# Binding the basic edge of the RNase P protein: a nanobody design page

## The problem

This site asks a binder to do two things at once. Part of it is greasy and wants to be covered by nonpolar side chains. Around that patch sit lysines, arginines and polar helix residues, which want charge partners or hydrogen bonds. A binder that serves one half poorly may waste the other.

The target is the ribonuclease P protein component from Katanobacteria, the protein subunit of an enzyme that trims precursor tRNAs. The binder is a nanobody of 112 residues. Every structure and every outcome on this page was computed, not measured, so each statement about binding is a forecast from models.

Target sequence: MLLSNERLTKSNDINRVLSRGKKIHTPFFVLIYDNFSQDASVYAFVAGKKVGNAIKRNRAKRILREAVRTLEHKLPAGFRFVFVARKASSESTMPIVKNSIESIRSRIK

Starting binder sequence: EVQLVESGGGLVQAGGSLRLSCVASGIDFNLDFYAWYRQPPGNERDWVATIALDGTFYADSVKGRFTVSRDNAKNTLYLQMNSLEPEDTATYYCWDLLEGIWGQGTLVTVSS

This is the structural model for those sequences.
Amino acid sequence: MLLSNERLTKSNDINRVLSRGKKIHTPFFVLIYDNFSQDASVYAFVAGKKVGNAIKRNRAKRILREAVRTLEHKLPAGFRFVFVARKASSESTMPIVKNSIESIRSRIK
Amino acid sequence: EVQLVESGGGLVQAGGSLRLSCVASGIDFNLDFYAWYRQPPGNERDWVATIALDGTFYADSVKGRFTVSRDNAKNTLYLQMNSLEPEDTATYYCWDLLEGIWGQGTLVTVSS
Repeated sequence: MLLSNERLTKSNDINRVLSRGKKIHTPFFVLIYDNFSQDASVYAFVAGKKVGNAIKRNRAKRILREAVRTLEHKLPAGFRFVFVARKASSESTMPIVKNSIESIRSRIK
Repeated sequence: EVQLVESGGGLVQAGGSLRLSCVASGIDFNLDFYAWYRQPPGNERDWVATIALDGTFYADSVKGRFTVSRDNAKNTLYLQMNSLEPEDTATYYCWDLLEGIWGQGTLVTVSS
């Protein structure tokens, strides 16, 4: 699902999306995204120190990654997506976070 | 509850410098994912600079002149503005990406 070609990995690219992308806020994460020059979308999952220690940050990223991987309907193609974890994601479960992603899917244009 | 208060604006001659501050309250002392925007008179808010996990990023119009920094012990974000031009005249806003909130703004006027 999240194959190597679906990963947005370069720090400069992630920060460009964070700076200029469209933003959708939810209780569990902020989704930031911009147009990508490719047909397929790419994904990054980040967590800052406000989420907590390394264990909590890694948990939050894992929950978000799995929620995206298991979506019933893929997010739209042609975007770079950055999911910025909020503290609530590390304290939640994958199904709850997945429902949050599905609820905002139609807002991605 | 997160609250942002900007300060340090004022009147300055072209070529001058100002340092803006944004004091954040109601959050922990780690200031990640913050941005500066500005709203010129009669125009929309424009992105100026972002501070994030791995670095800082700037709009082309301010690169080399503006520097964003933070002091986590004081819960304060800074915007150092050098070589100011009349086109930099605007109300400057601090933006918390994670909470989706703006500060009140601080007016910067650059005279020619």

Residues are numbered sequentially along each chain, not by an antibody scheme.

In the starting model, the binder's CDR3 did much of the greasy work: L97 lay against the target's K23, V30 and I32, and L98 against V84. Next to them, E99 formed a salt bridge with R86. From CDR1, F33 covered L18 and V84, while the side chain of D32 hydrogen-bonded to the backbone of K49. In CDR2, T50 hydrogen-bonded to S19 and F57 rested on N15.

Each design below changed the best one so far, called the baseline.

## D54S

For D54S, the model expected binding to hold, and the baseline stayed as it was. D54, in the binder's CDR2, had no steady contact with the target. The serine that replaced it only grazed S11. Swapping a charged side chain for a small polar one probably mattered little because neither was doing much at the interface.

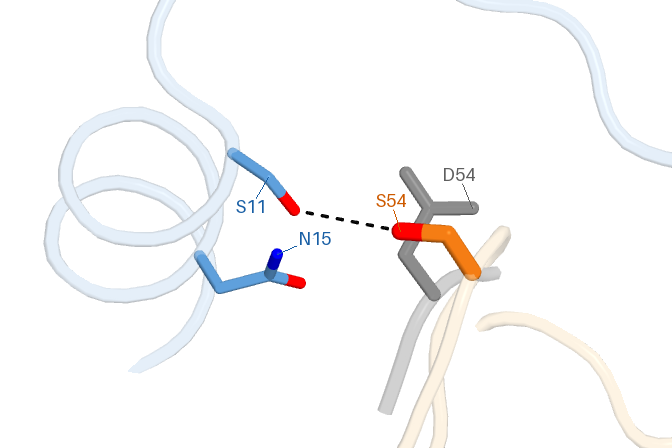
The D54S change near target residues S11 and N15, with the old side chain in gray, the new one in orange and the target's residues in blue. The close-ups each come from a single predicted structure, whose polar contacts are dashed; the description keeps to bonds found in a majority of the models.

## N30G+D32G+T50S

The N30G+D32G+T50S variant's predicted grip on the target was looser than before, so the baseline was kept. N30 had rested on K49, D32 had bonded to that residue's backbone, and T50 had bonded to S19. The model could not place the three replacements reliably. Glycine has no side chain to make contacts like those of N30 and D32, which may explain the loss. Serine keeps a hydroxyl, so T50S is harder to judge, and the three changes were never separated.

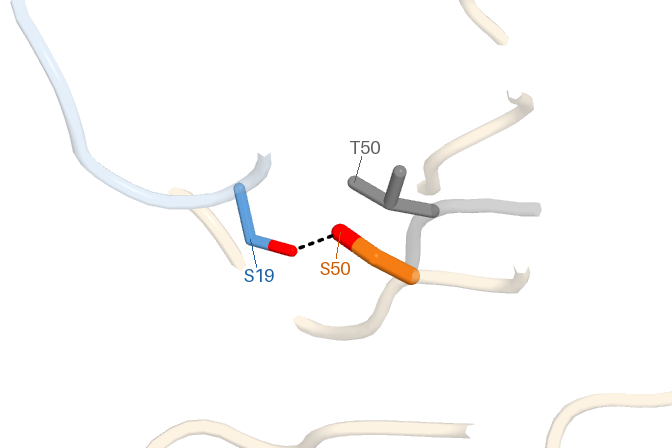
The T50S change near target residue S19.

## G55S+L98E

Relative to the baseline, G55S+L98E made the modelled interaction with the target much stronger, and both changes were carried forward. G55 had made no steady contact, whereas S55 hydrogen-bonded to S11. At position 98, a leucine against V84 gave way to a glutamate that lay along K50 and formed a salt bridge with it, while its backbone hydrogen-bonded to R86. Nearby, D28 also reached K50, and the backbone of G100 bonded to H25. Opposite charges at E98 and K50 are a likely part of the gain, but the two changes came as a pair.

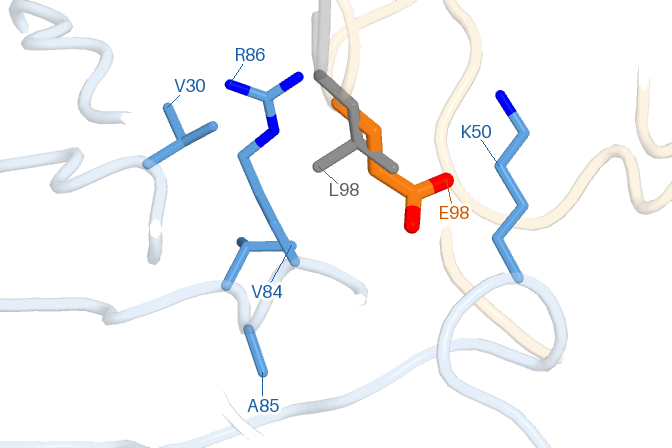
The L98E change near target residues V30, K50, V84, A85 and R86.

## F33G+F57Y+G100W

Here F33G+F57Y+G100W lowered predicted binding by a large margin, and the baseline stood. F33 had covered L18, V46, A47 and V84, the greasy heart of the site. F57 had touched N12, N15 and R16, and G100 had offered its backbone to H25. None of the new residues had a trustworthy position in the model. Removing the aromatic ring at 33 would expose that nonpolar patch, a plausible cause, though any of the three changes could have done harm.

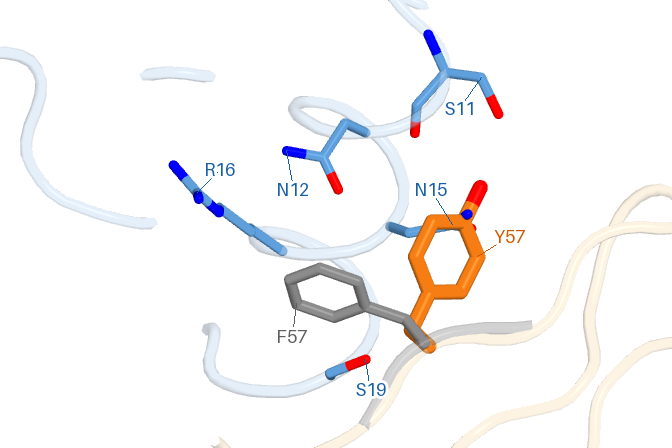
The F57Y change, laid onto the earlier design's pose, near target residues S11, N12, N15, R16 and S19.

## F57Y+E98R

In silico, F57Y+E98R should lower affinity for the target severely, so neither change was kept. E98 had paired with K50, and an arginine there would put positive charge beside K50 and R86. Repulsion is the simplest inference. F57Y added a hydroxyl to the ring facing N12, N15 and R16, and its share of the damage is unknown. The model gave no dependable pose for either new side chain.

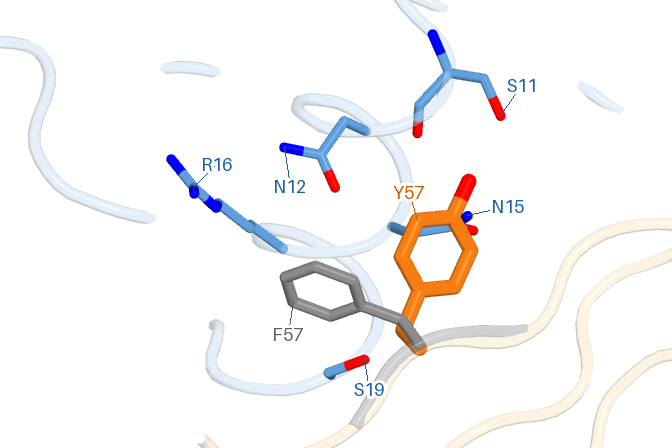
The F57Y change, laid onto the earlier design's pose, near target residues S11, N12, N15, R16 and S19.

## Y34F+F57I+W95P

Introducing Y34F+F57I+W95P was predicted to lower binding sharply, and the baseline did not move. I57 still touched N15 and R16 but lost N12, while S55 gained a backbone hydrogen bond to N15. In CDR3, W95 had lain against K23, and P95 made no steady contact. L97 also let go of V30 and I32. Y34 had made only a slight contact with K50, which F34 lost. The loss of the large aromatic at 95 may have contributed, but the three changes cannot be told apart.

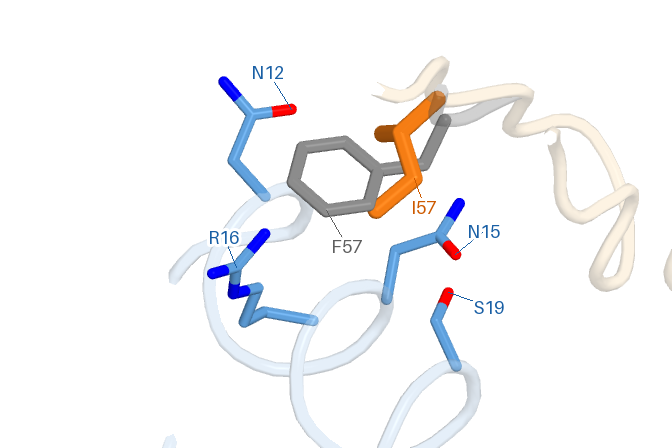
The F57I change near target residues N12, N15, R16 and S19.

## F33R+S55T

For F33R+S55T, the model expected binding to fall steeply, and the baseline remained. F33 sat against L18, V46, A47 and V84, where a charged arginine would be a poor match for nonpolar neighbors. S55 had hydrogen-bonded to S11. Threonine keeps the hydroxyl but adds bulk, and its separate effect is unknown. Neither replacement was placed with confidence.

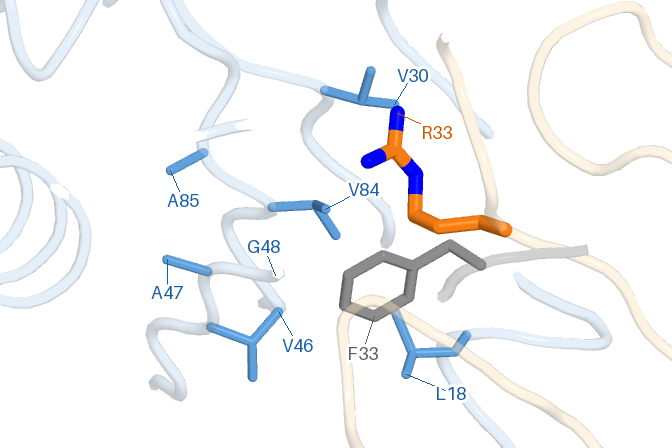
The F33R change near target residues L18, V30, V46, A47, G48, V84 and A85.

## W95Y

The W95Y variant's predicted grip on the target was no tighter or looser than before, so W95 stayed in the baseline. Y95 still lay against K23, and a second aromatic ring apparently served there about as well. The model did lose the contacts of D28 with K50 and of L97 with V30 and I32. The same losses appeared in the W95P combination, so they do not by themselves account for that design's steep drop.

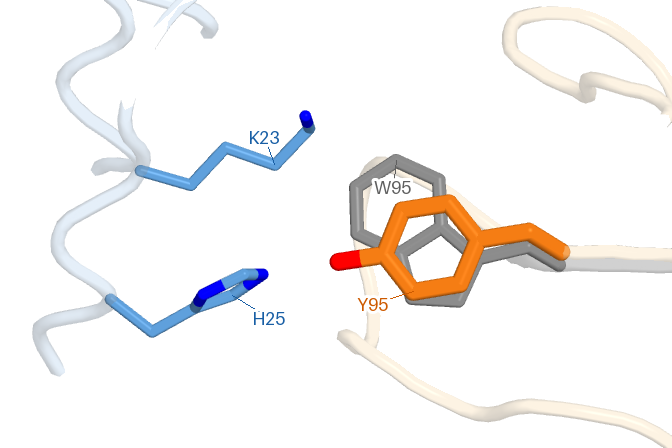
The W95Y change near target residues K23 and H25.

## F57A

Relative to the baseline, F57A made the predicted interaction with the target stronger, and it was carried forward. The change was made alone, so the gain belongs to it. A57 kept contact with N15 but gave up N12 and R16. Meanwhile S55 settled against N15 and hydrogen-bonded to it through its backbone. A smaller side chain may have made room for that closer approach.

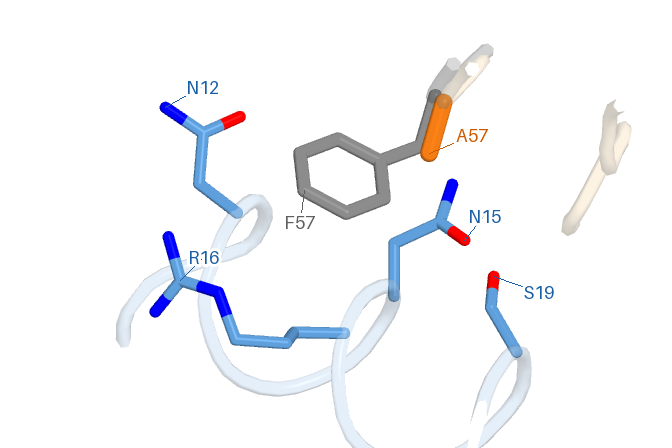
The F57A change near target residues N12, N15, R16 and S19.

## D28G+F29V+E99D

Here D28G+F29V+E99D raised predicted binding, and all three changes joined the baseline. D99 kept the salt bridges that E99 had made with K50 and R86, as expected for a side chain with the same charge. F29 had touched K50 and V29 did not, but N30 now did. G28 made only a faint contact with K50. E98 lost its salt bridge to K50, and L97 lost I32. The contacts do not clearly explain the improvement, and no single change can claim it.

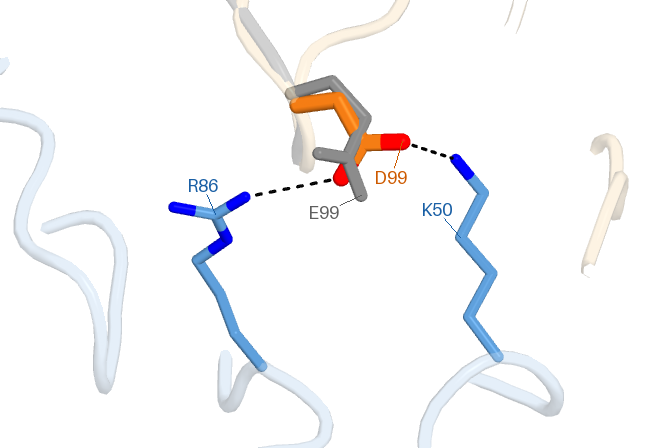
The E99D change near target residues K50 and R86.

## S55E+G100A

In silico, S55E+G100A should not alter affinity for the target, and the baseline was unchanged. S55 already bonded to N15 through both side chain and backbone. E55 kept the backbone bond and added a hydrogen bond to S11. A100 rested on H25, where G100 had made only a light contact. Extra contacts brought no predicted gain, perhaps because N15 was already well served by serine.

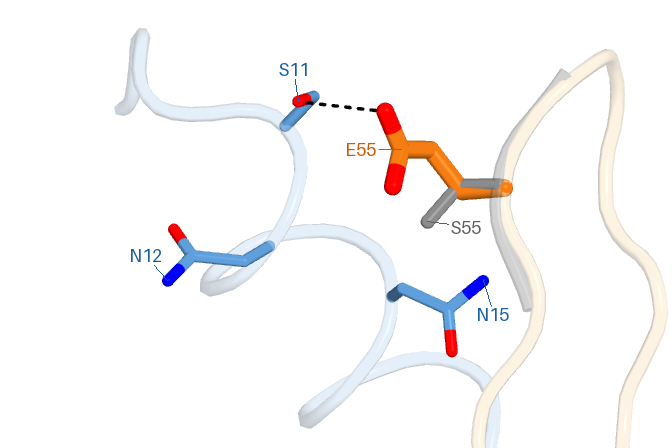
The S55E change near target residues S11, N12 and N15.

## D99R

Introducing D99R was predicted to lower binding drastically, so D99 was retained. D99 had bridged K50 and R86. Arginine reversed the charge in front of two positive residues, and repulsion is the likely reason for the fall. This was a lone change, which makes it the cleanest test of charge at the site. The model had no firm position for R99.

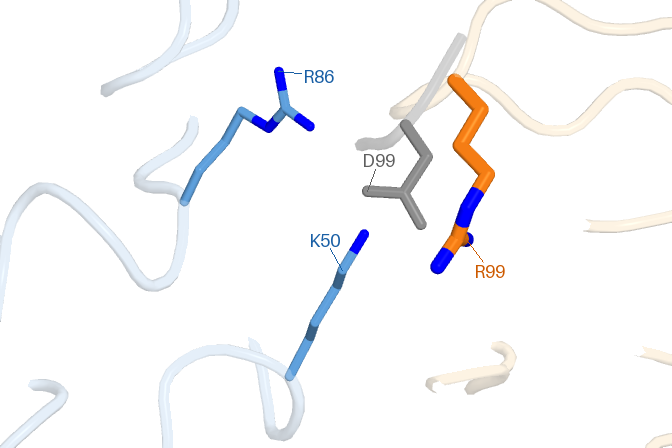
The D99R change near target residues K50 and R86.

## G28Y+L97I+E98Y

For G28Y+L97I+E98Y, the model expected binding to fall heavily, and the baseline was kept. L97 had covered L18, V30 and V84 while its backbone bonded to H25. E98 had lain along K50, with its backbone bonded to R86. Tyrosine at 98 gave up a negative charge beside basic residues, which may have hurt. Isoleucine stayed greasy but changed shape, and Y28 added bulk near K50. The new side chains could not be positioned reliably, and their effects remain mixed.

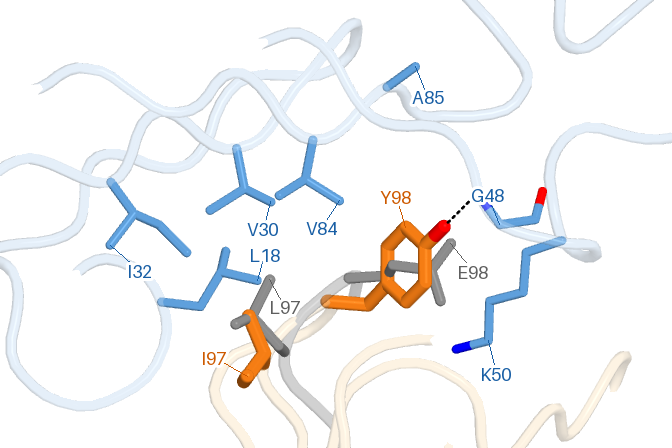
The L97I and E98Y changes near target residues L18, V30, I32, G48, K50, V84 and A85.

## A52G+A59P+L97M

The A52G+A59P+L97M variant's predicted grip on the target was far looser than before, and none of it was adopted. M97 held on to L18 and the backbone bond to H25 but lost V30 and V84. That thinner nonpolar contact is one plausible reason. A52 and A59 had made only minor contacts, with N15 and L18 and with R20 respectively, yet their changes cannot be cleared of blame.

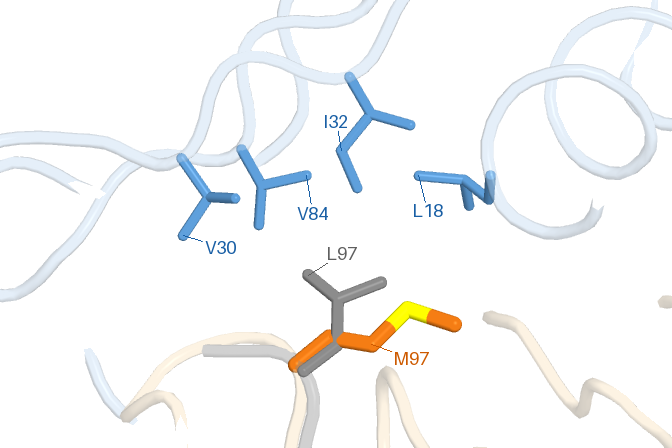
The L97M change near target residues L18, V30, I32 and V84.

## G28S+N30D+D32N

Relative to the baseline, G28S+N30D+D32N made the modelled interaction with the target much weaker, so all three were dropped. D32 had touched G48 and bonded to the backbone of K49, and N32 made no steady contact. D30 kept K49 but lost K50, and S28 lost the faint touch on K50. The missing contacts of D32 are the most visible loss, though the three changes were not tested apart.

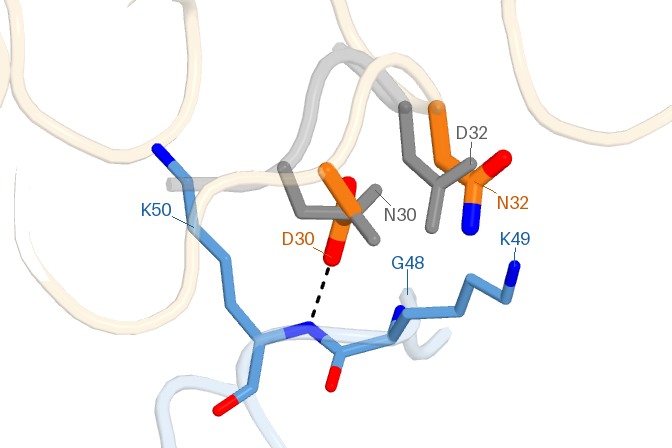
The N30D and D32N changes near target residues G48, K49 and K50.

## T56G

Here T56G lowered predicted binding, and T56 was kept. Both residues made only slight contact with N15, but S55 next door no longer rested against it. Glycine is more flexible than threonine, so the loop may have held S55 less firmly.

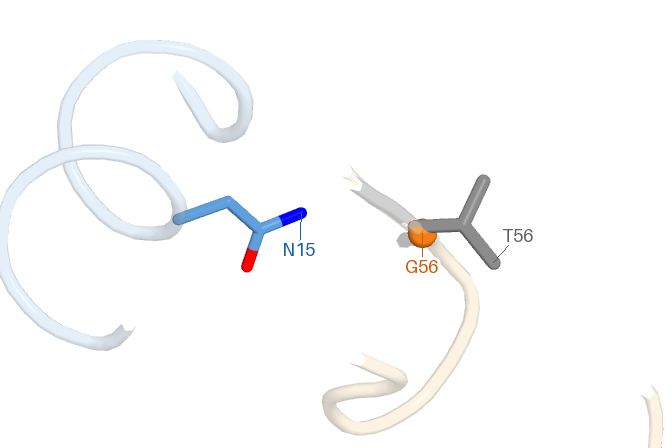
The T56G change near target residue N15.

## The final design

The best design was the one reached with D28G+F29V+E99D, which also carried G55S, L98E and F57A. It was predicted to bind far better than the starting nanobody, and its modelled interface was confident.

Final binder sequence: EVQLVESGGGLVQAGGSLRLSCVASGIGVNLDFYAWYRQPPGNERDWVATIALDSTAYADSVKGRFTVSRDNAKNTLYLQMNSLEPEDTATYYCWDLEDGIWGQGTLVTVSS

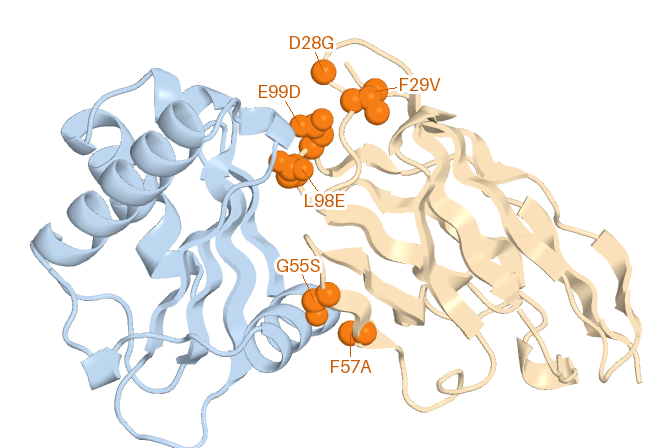
The whole final complex, with the target in pale blue, the binder in pale orange and the side chains that differ from the start as orange spheres.

## What this target wants from a binder

The predictions favor a nonpolar core ringed by negative charge. F33 and L97 carry the core, against L18, V30, V46, A47 and V84. Glycine or arginine at 33, and isoleucine or methionine at 97, appeared only in combinations that fell, so keeping both residues is prudent rather than proven.

Negative charge belongs opposite K50 and R86. At 99, aspartate kept the bridges glutamate had made, and arginine alone was costly. At 98, glutamate arrived with a large gain, while arginine and tyrosine featured in designs that lost heavily. D32 looks worth keeping for its bond to the backbone of K49, though its replacements were never tested alone.

Facing N15, the predictions favor small residues: alanine at 57, beside serine at 55. Glutamate at 55 brought no predicted benefit, and T56 is best left in place. At 95, tryptophan and tyrosine appear interchangeable against K23, while proline is a risk.

Above all, avoid positive charge facing K50 and R86, and do not judge a change by its number of contacts: F57A gave some up and was still predicted to bind better.